Biochemist: The target is the long-chain acyl-CoA thioesterase FadM from Candidatus Cloacimonadota.

Its sequence is: MIFEFRKRIYGYECDVYGHLNNANYLQILECARSEAMLEMDMSITRMRERNLQIFIRSFSLDYRKAIDLEEVIIVRSWYDKLTRVKGHWIQEILNSRQELCFRAEMIVVFASEGRSQRLPQDVYELFLSYKEPASDADPER

The starting binder is: GITLTFPDVDESDYEEILEAIKAALEEFYENGESVTISIILDSDDPEALAAFREFILEIMASAFQ

Co-folded model of the target and the binder:
Amino acid sequence: MIFEFRKRIYGYECDVYGHLNNANYLQILECARSEAMLEMDMSITRMRERNLQIFIRSFSLDYRKAIDLEEVIIVRSWYDKLTRVKGHWIQEILNSRQELCFRAEMIVVFASEGRSQRLPQDVYELFLSYKEPASDADPER
Amino acid sequence: GITLTFPDVDESDYEEILEAIKAALEEFYENGESVTISIILDSDDPEALAAFREFILEIMASAFQ
């Protein structure tokens, strides 16, 4: 499943030049992932009740076009790799003209307070049911 | 396009990473140069991973102002 999160960009999120601030890209992406988890009925709160945490181990951030004040964006979010110990998130930000402005790839790992954690079977099966097939069938991946 | 890769970061790399990212993002905003930034923590320790998020947010906030 490809999750979509629609948002207008407001002044408090922008730099003095009227562009979306560098750090706020990451915060908006986090909002989009949180909304996706809510939609899967496995919110961050429900993960915490299960003593499960998700941490980011790597970022790949691709800045292609600046995003302007008051632009309405769509964040497209999906994961194309999932094991019981890690996942690979892909997030893209499109502007109102459907132009790709930003792309992120993240490796996430699962943990429980102080230790790496394998996902419980039910959580793993739930997340697996929303996984996209690998979009780039690169034989060297 | 400009590509920056930081394959195994720790807190001692902060100033080096900040300066490189700041320079690259100036090219993006001023000249429309596309920029790819890859930052990797070689650890599965949850304490290190939690600190990594704050480290990245601080760098990205500081790189422009």
């Amino acid at each position: 499943m490809i999750f979509e999160f629609r948002k207008r960009i407001y002044g408090y999120e922008c730099d003095v030049y009227g562009h979306l601030n560098n750090a706020n890209y990451l915060q908006i992406l986090e909002c989009a992932r949180s909304e996706a988890m809510l939609e899967m009925d496995m919110s961050i709160t429900r993960m915490r009740e299960r003593n499960l945490q998700i941490f980011i181990r790597s970022f790949s951030l691709d800045y292609r076009k600046a995003i302007d004040l008051e632009e309405v964006i769509i964040v497209r979010s999906w994961y194309d790799k999932l094991t019981r110990v890690k996942g690979h998130w892909i997030q893209e930000i499109l502007n109102s003209r459907q132009e790709l402005c930003f792309r992120a790839e993240m490796i996430v790992v699962f943990a429980s307070e102080g230790r790496s954690q394998r996902l419980p079977q039910d959580v793993y099966e739930l997340f697996l049911s929303y996984k996209e097939p690998a979009s780039d069938a690169d034989p060297e991946r | 396009g400009i590509t920056l890769t930081f394959p195994d970061v720790d807190e001692s790399d902060y100033e080096e990473i900040l300066e490189a990212i700041k320079a690259a993002l100036e090219e993006f905003y001023e000249n429309g140069e596309s920029v790819t930034i890859s930052i990797i923590l070689d650890s599965d320790d949850p304490e290190a991973l939690a600190a990594f998020r704050e480290f990245i947010l601080e760098i990205m906030a500081s790189a422009f102002q």

All structures and changes in binding here are predictions, not measurements.

What happens with I40->T in the binder's second strand, together with L57->Y in its second helix?

Structural biologist: The pair is predicted to be helpful. T40 still rests against the target's S58 and adds a hydrogen bond that isoleucine cannot make. Y57 keeps leucine's contact with target L26, reaches Q27, and hydrogen-bonds to E30 and the L26 backbone. Both bring hydroxyls to polar partners, so either could explain the gain. This design becomes the parent sequence, on which further swaps are made.

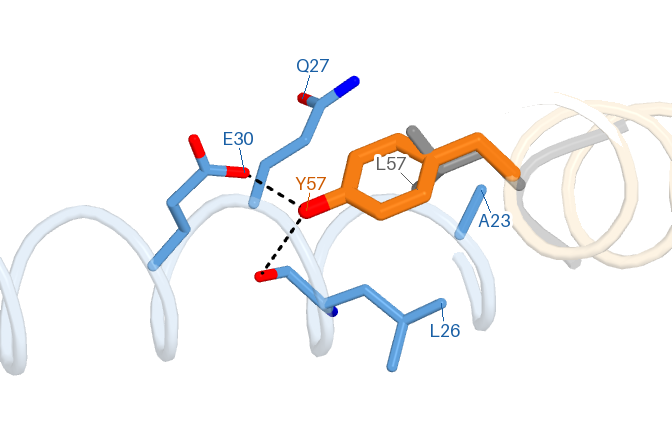
L57->Y, with the old side chain in gray, the new in orange, and target A23, L26, Q27 and E30 in blue. Here and below, any dashes link polar atoms that lie close in one sampled model; the text follows the consensus of the predictions, so the two can differ.

Biochemist: What about L25->M, in the first helix?

Structural biologist: It is predicted to be harmless. Methionine lies against the target's N22 and Y63 just as leucine does. With no gain, the parent sequence stays.

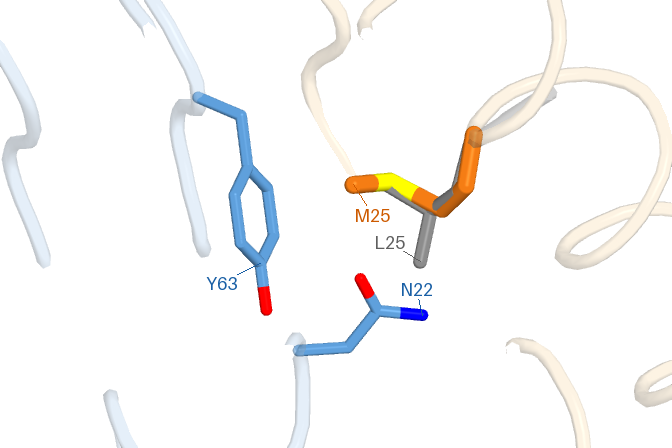
L25->M beside target N22 and Y63.

Biochemist: And M60->R, in the second helix?

Structural biologist: That swap is predicted to be harmful and is dropped. Methionine fits against the target's N22, A23, L26 and Y63. Arginine keeps only L26 of these, while forming a salt bridge to E30. The charge pair apparently cannot repay the lost packing.

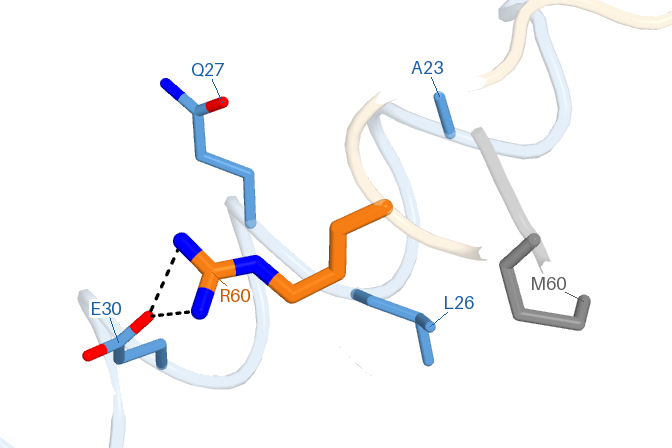
M60->R near target A23, L26, Q27 and E30, with the old binder overlaid on the new pose.

Biochemist: How does Y29->W in the first helix fare alongside P46->Y in the second?

Structural biologist: Together they are predicted to be harmful, so neither is kept. W29 still touches the target's H19 and adds A66, but loses tyrosine's hydrogen bonds to the L20 and N22 backbone. Y46 retains proline's contacts with target F55 and G114 while giving up A111 and R115. This trial alone cannot divide the blame.

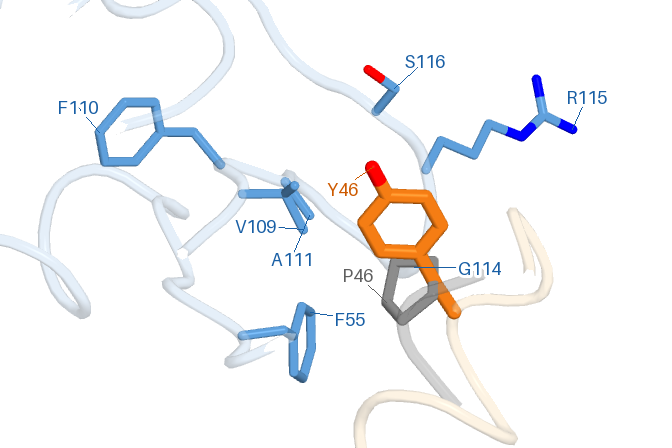
P46->Y among target F55, V109, F110, A111, G114, R115 and S116.

Biochemist: What does F52->N do in the second helix?

Structural biologist: The prediction is that it is very harmful. Phenylalanine covers I56, R57 and F59 on the target's strand, whereas asparagine reaches only I56, hydrogen-bonding to its backbone. A small polar group probably leaves this largely nonpolar patch poorly filled. F52 stays.

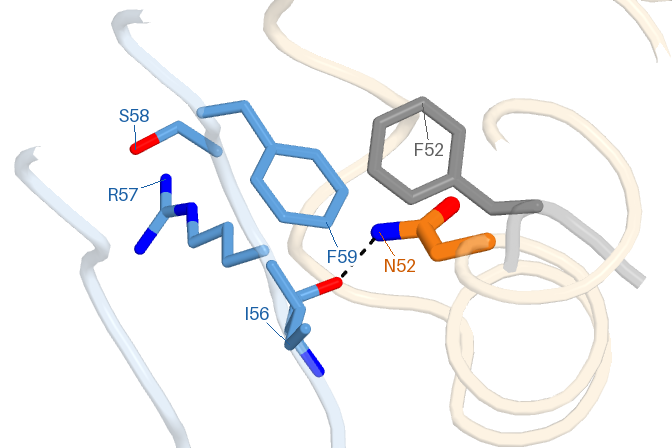
F52->N against target I56, R57, S58 and F59.

Biochemist: And I37->M, in the second strand?

Structural biologist: Harmless, by prediction, and not adopted. The backbone hydrogen bond to the target's L61 persists, and methionine adds packing against L61 and Y63. Meanwhile the binder's M60 loses touch with target A23 and Y63, which may cancel the benefit.

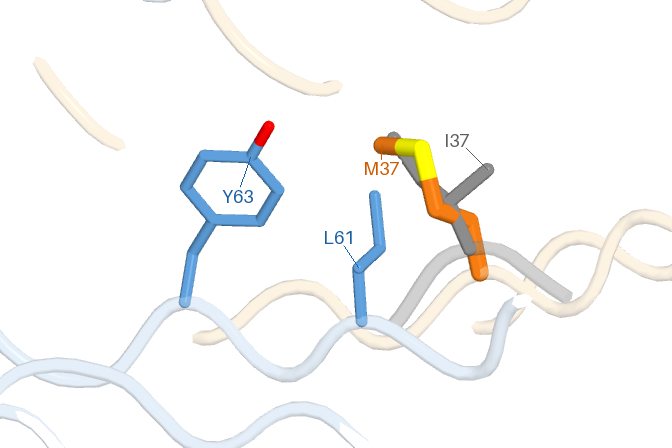
I37->M beside target L61 and Y63.

Biochemist: Suppose the second helix takes both L49->M and M60->P?

Structural biologist: The combination is predicted to be harmful and is discarded. M49 stays on the target's F55 but trades R57 for V109. P60 keeps a backbone hydrogen bond to target N22 and loses all of methionine's packing. Proline also tends to disturb helices, making it the likelier culprit, though neither swap is isolated.

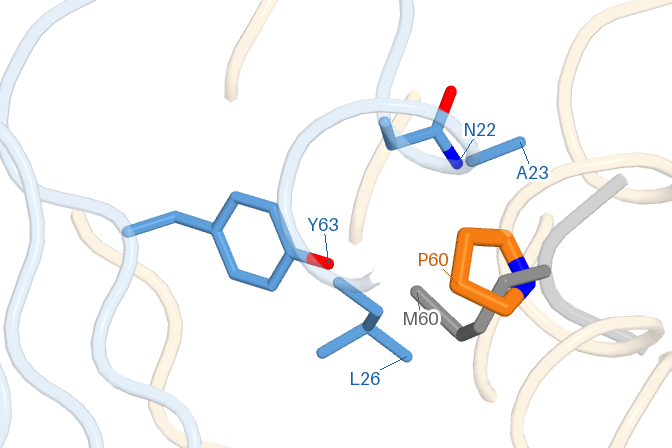
M60->P near target N22, A23, L26 and Y63.

Biochemist: What comes of P46->L?

Structural biologist: This one is predicted to be harmless, leaving the parent sequence unchanged. Leucine holds on to the target's F55 and A111 but lets go of G114 and R115, suggesting those loop contacts are dispensable.

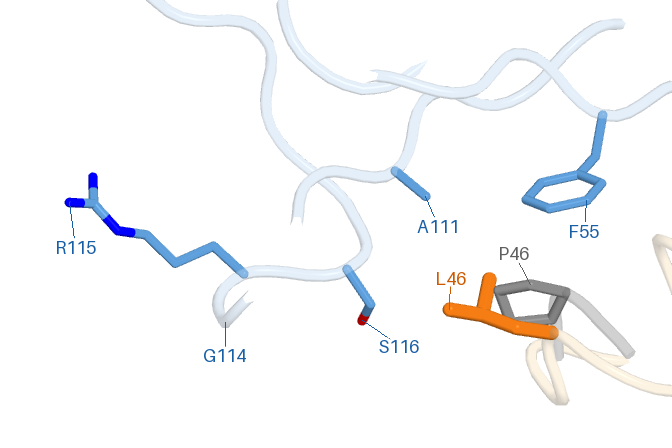
P46->L with target F55, A111, G114, R115 and S116.

Biochemist: And A50->S, a turn further along the helix?

Structural biologist: Also predicted to be harmless, and not retained. Serine touches the target's F55 as alanine does, and its hydroxyl finds no partner across the interface.

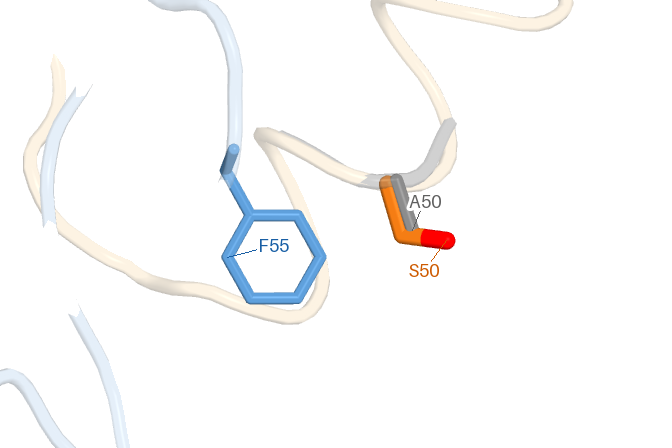
A50->S beside target F55.

Biochemist: What about A50->V?

Structural biologist: Valine is likewise predicted to be harmless. It meets only the target's F55, so the position seems to tolerate a little extra bulk without rewarding it. Alanine stays.

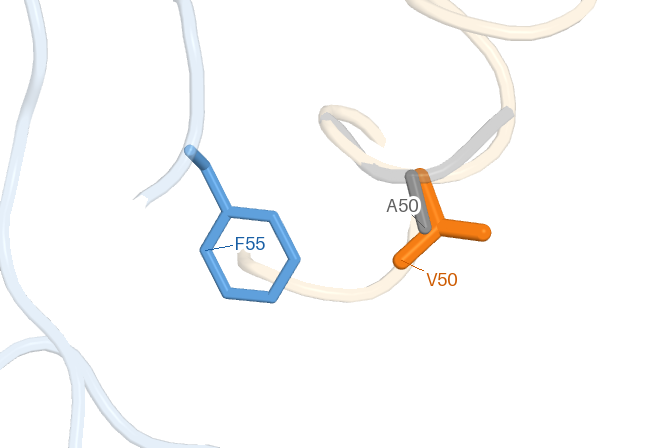
A50->V beside target F55.

Biochemist: How does F52->Y turn out?

Structural biologist: It is predicted to be harmful and is rejected. Tyrosine keeps the contacts with the target's I56, R57 and F59 and even hydrogen-bonds to the F59 backbone, so the contacts don't explain the loss. Perhaps stripping water from the hydroxyl costs more than that bond returns, which would also fit the asparagine result.

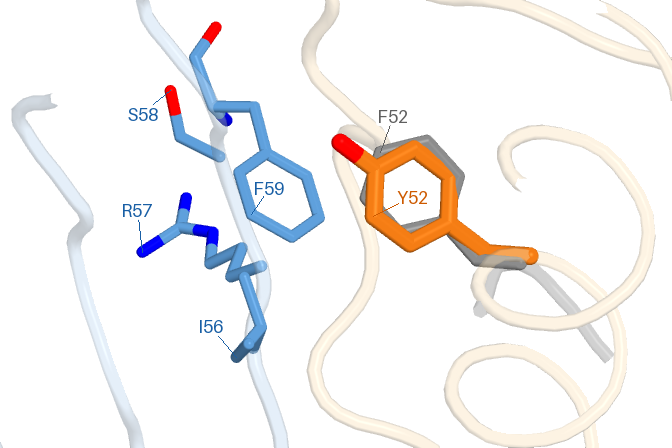
F52->Y against target I56, R57, S58 and F59.

Biochemist: And P46->Y on its own?

Structural biologist: Alone, it is predicted to be harmless. The ring keeps proline's four target partners and adds V109 and S116, but the binder's D44 loses a backbone hydrogen bond to that serine. Proline stays. This points to Y29->W as the trouble in the earlier pair, plausibly through the loss of tyrosine's hydrogen bonds.

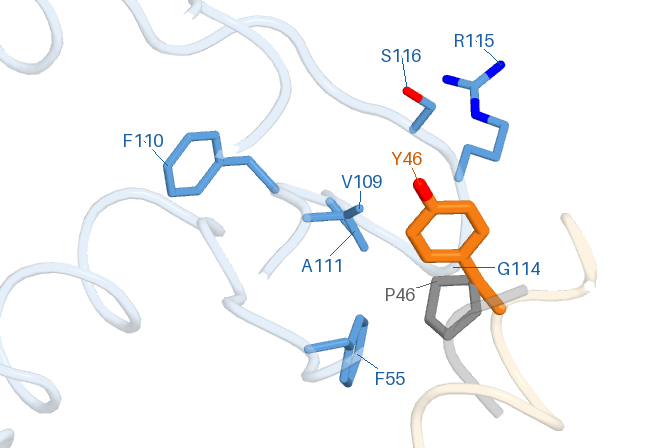
P46->Y among target F55, V109, F110, A111, G114, R115 and S116.

Biochemist: What happens when I37->A comes with F52->Q?

Structural biologist: That trial is predicted to be very harmful, and both swaps are dropped. A37 preserves the backbone bond to the target's L61, but Q52 makes no lasting contact where phenylalanine covers target I56, R57 and F59. The other swaps at 52 cast suspicion on glutamine, although shrinking residue 37 may contribute.

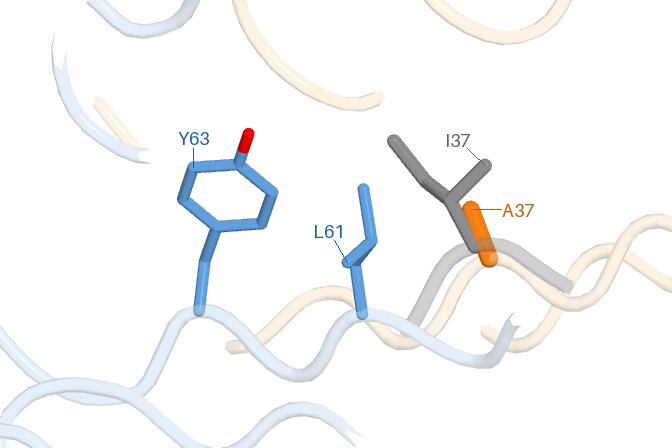
I37->A beside target L61 and Y63.

Biochemist: Back in the first helix, what about L25->I?

Structural biologist: The swap is predicted to be harmless and isn't carried forward. Isoleucine meets the target's N22 and Y63, as leucine and methionine do, so a medium-sized hydrophobic side chain seems sufficient.

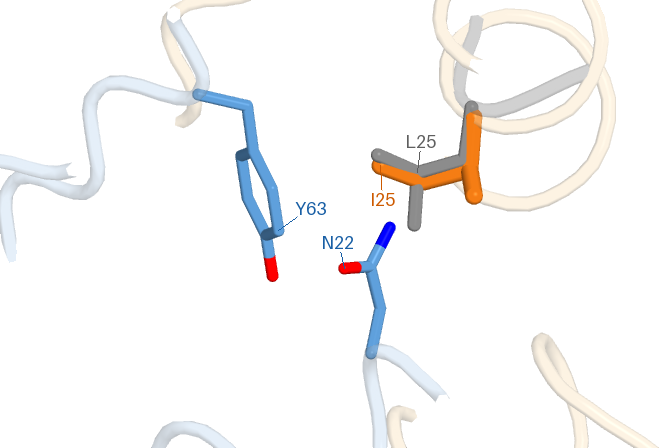
L25->I beside target N22 and Y63.

Biochemist: And S38->T, in the second strand?

Structural biologist: Threonine is predicted to be helpful there. It keeps serine's hydrogen bond to the target's S60 and now also nestles against that residue. The extra methyl group, and threonine's general preference for strands, could both contribute. T38 joins the parent sequence.

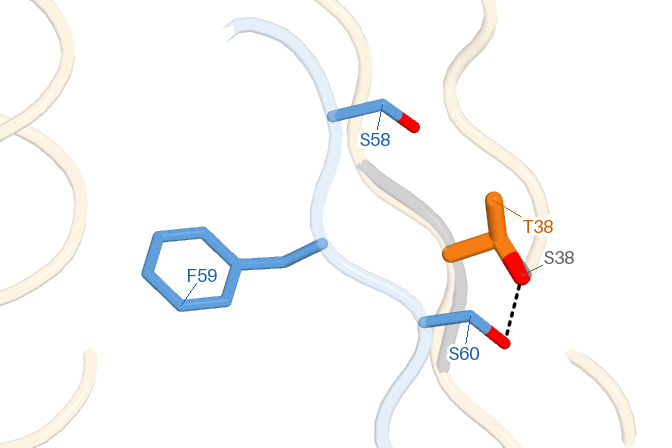
S38->T opposite target S58, F59 and S60.

Biochemist: What does I39->L do next door?

Structural biologist: It too is predicted to be helpful, and enters the parent sequence. Either residue makes just a backbone hydrogen bond with the target's F59, so its own contacts offer no explanation. The binder's M60 gains contact with target L61, hinting at a subtle repacking.

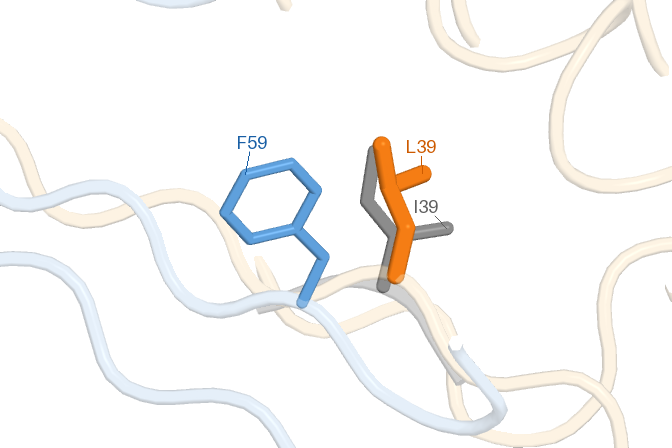
I39->L beside target F59.

Biochemist: How about V35->Q, on the same strand?

Structural biologist: Very harmful, according to the prediction, so valine stays. The backbone bond to the target's Y63 survives, but the binder's Y29, F52 and M60 lose packing against target N22, I56 and L61, respectively. Valine, hydrophobic and well suited to strands, may support the fold that positions them.

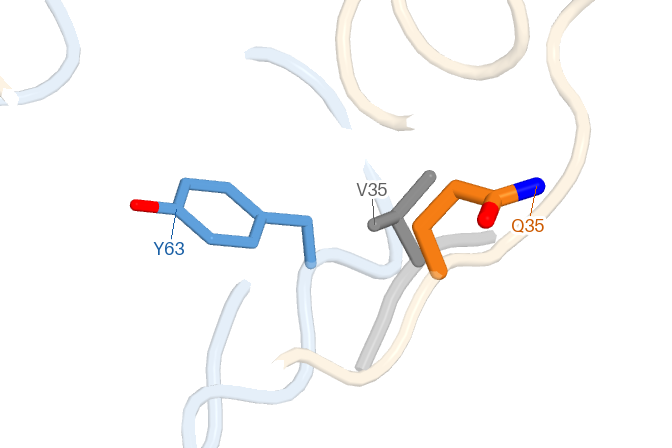
V35->Q beside target Y63.

Biochemist: What if L39->I is combined with F64->G, in the binder's tail?

Structural biologist: The two are predicted to be harmful and are set aside. I39 keeps the backbone bond to the target's F59, while glycine only grazes target N21 and N22, where phenylalanine leans on N21. Undoing the helpful swap at 39 could account for the decline, so the value of F64 remains uncertain.

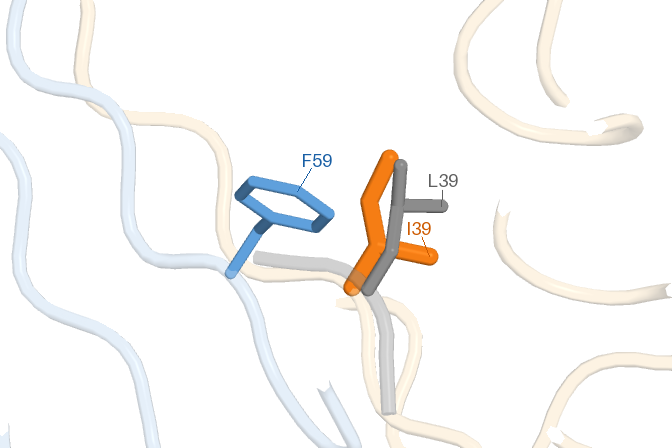
L39->I beside target F59.

Biochemist: And Y57->L, restoring the starting residue?

Structural biologist: The reversal is predicted to be harmless, and the parent sequence keeps tyrosine. Leucine loses the hydrogen bond to the target's E30 and merely brushes L26 and Q27. That suggests I40->T supplies the first trial's gain, though it is never tried alone and the binder has since changed.

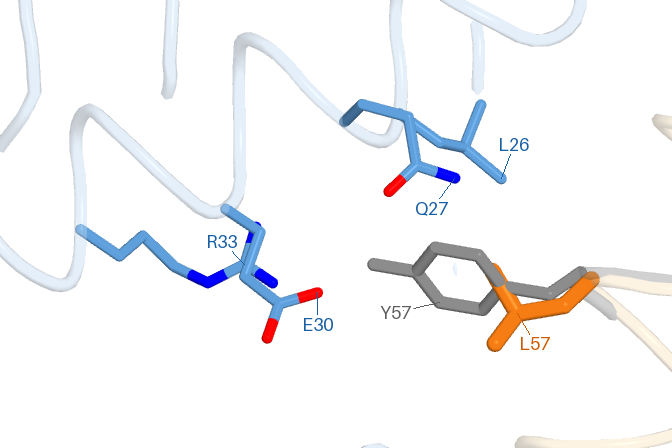
Y57->L near target L26, Q27, E30 and R33.

Biochemist: Which design comes out best overall?

Structural biologist: The one carrying S38->T, I39->L, I40->T and L57->Y. It is predicted to bind far better than the start, with a confidently modelled interface.

Its sequence is: GITLTFPDVDESDYEEILEAIKAALEEFYENGESVTITLTLDSDDPEALAAFREFIYEIMASAFQ

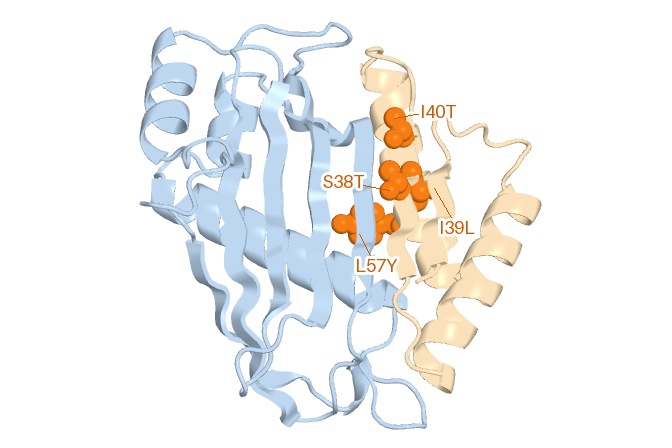
The whole final complex, with the target pale blue, the binder pale orange and the changed side chains as orange spheres.

Biochemist: So what does this target want from a binder?

Structural biologist: The predictions favor a strand that pairs with the target's own, with binder residues 35, 37, 39 and 41 bonding backbone to backbone with target Y63, L61, F59 and R57. Along it they favor valine over glutamine at 35, leucine over isoleucine at 39, and threonine at 38 and probably 40, facing the target's serines.

On the binder's helices, they favor phenylalanine at 52, methionine at 60 for the patch around target L26 and Y63, and probably tyrosine at 29 to hydrogen-bond with the target's backbone. Binder positions 25, 46, 50 and 57 tolerate the alternatives tried. The binder's F28 lies against target Y63 through A66, D42 and D44 form salt bridges to target R57, and R53 forms one to target E30, but their importance is untested.

The predictions argue against polar side chains at binder positions 35 and 52, against arginine and probably proline at 60, and against trading snug nonpolar packing for an extra hydrogen bond or salt bridge.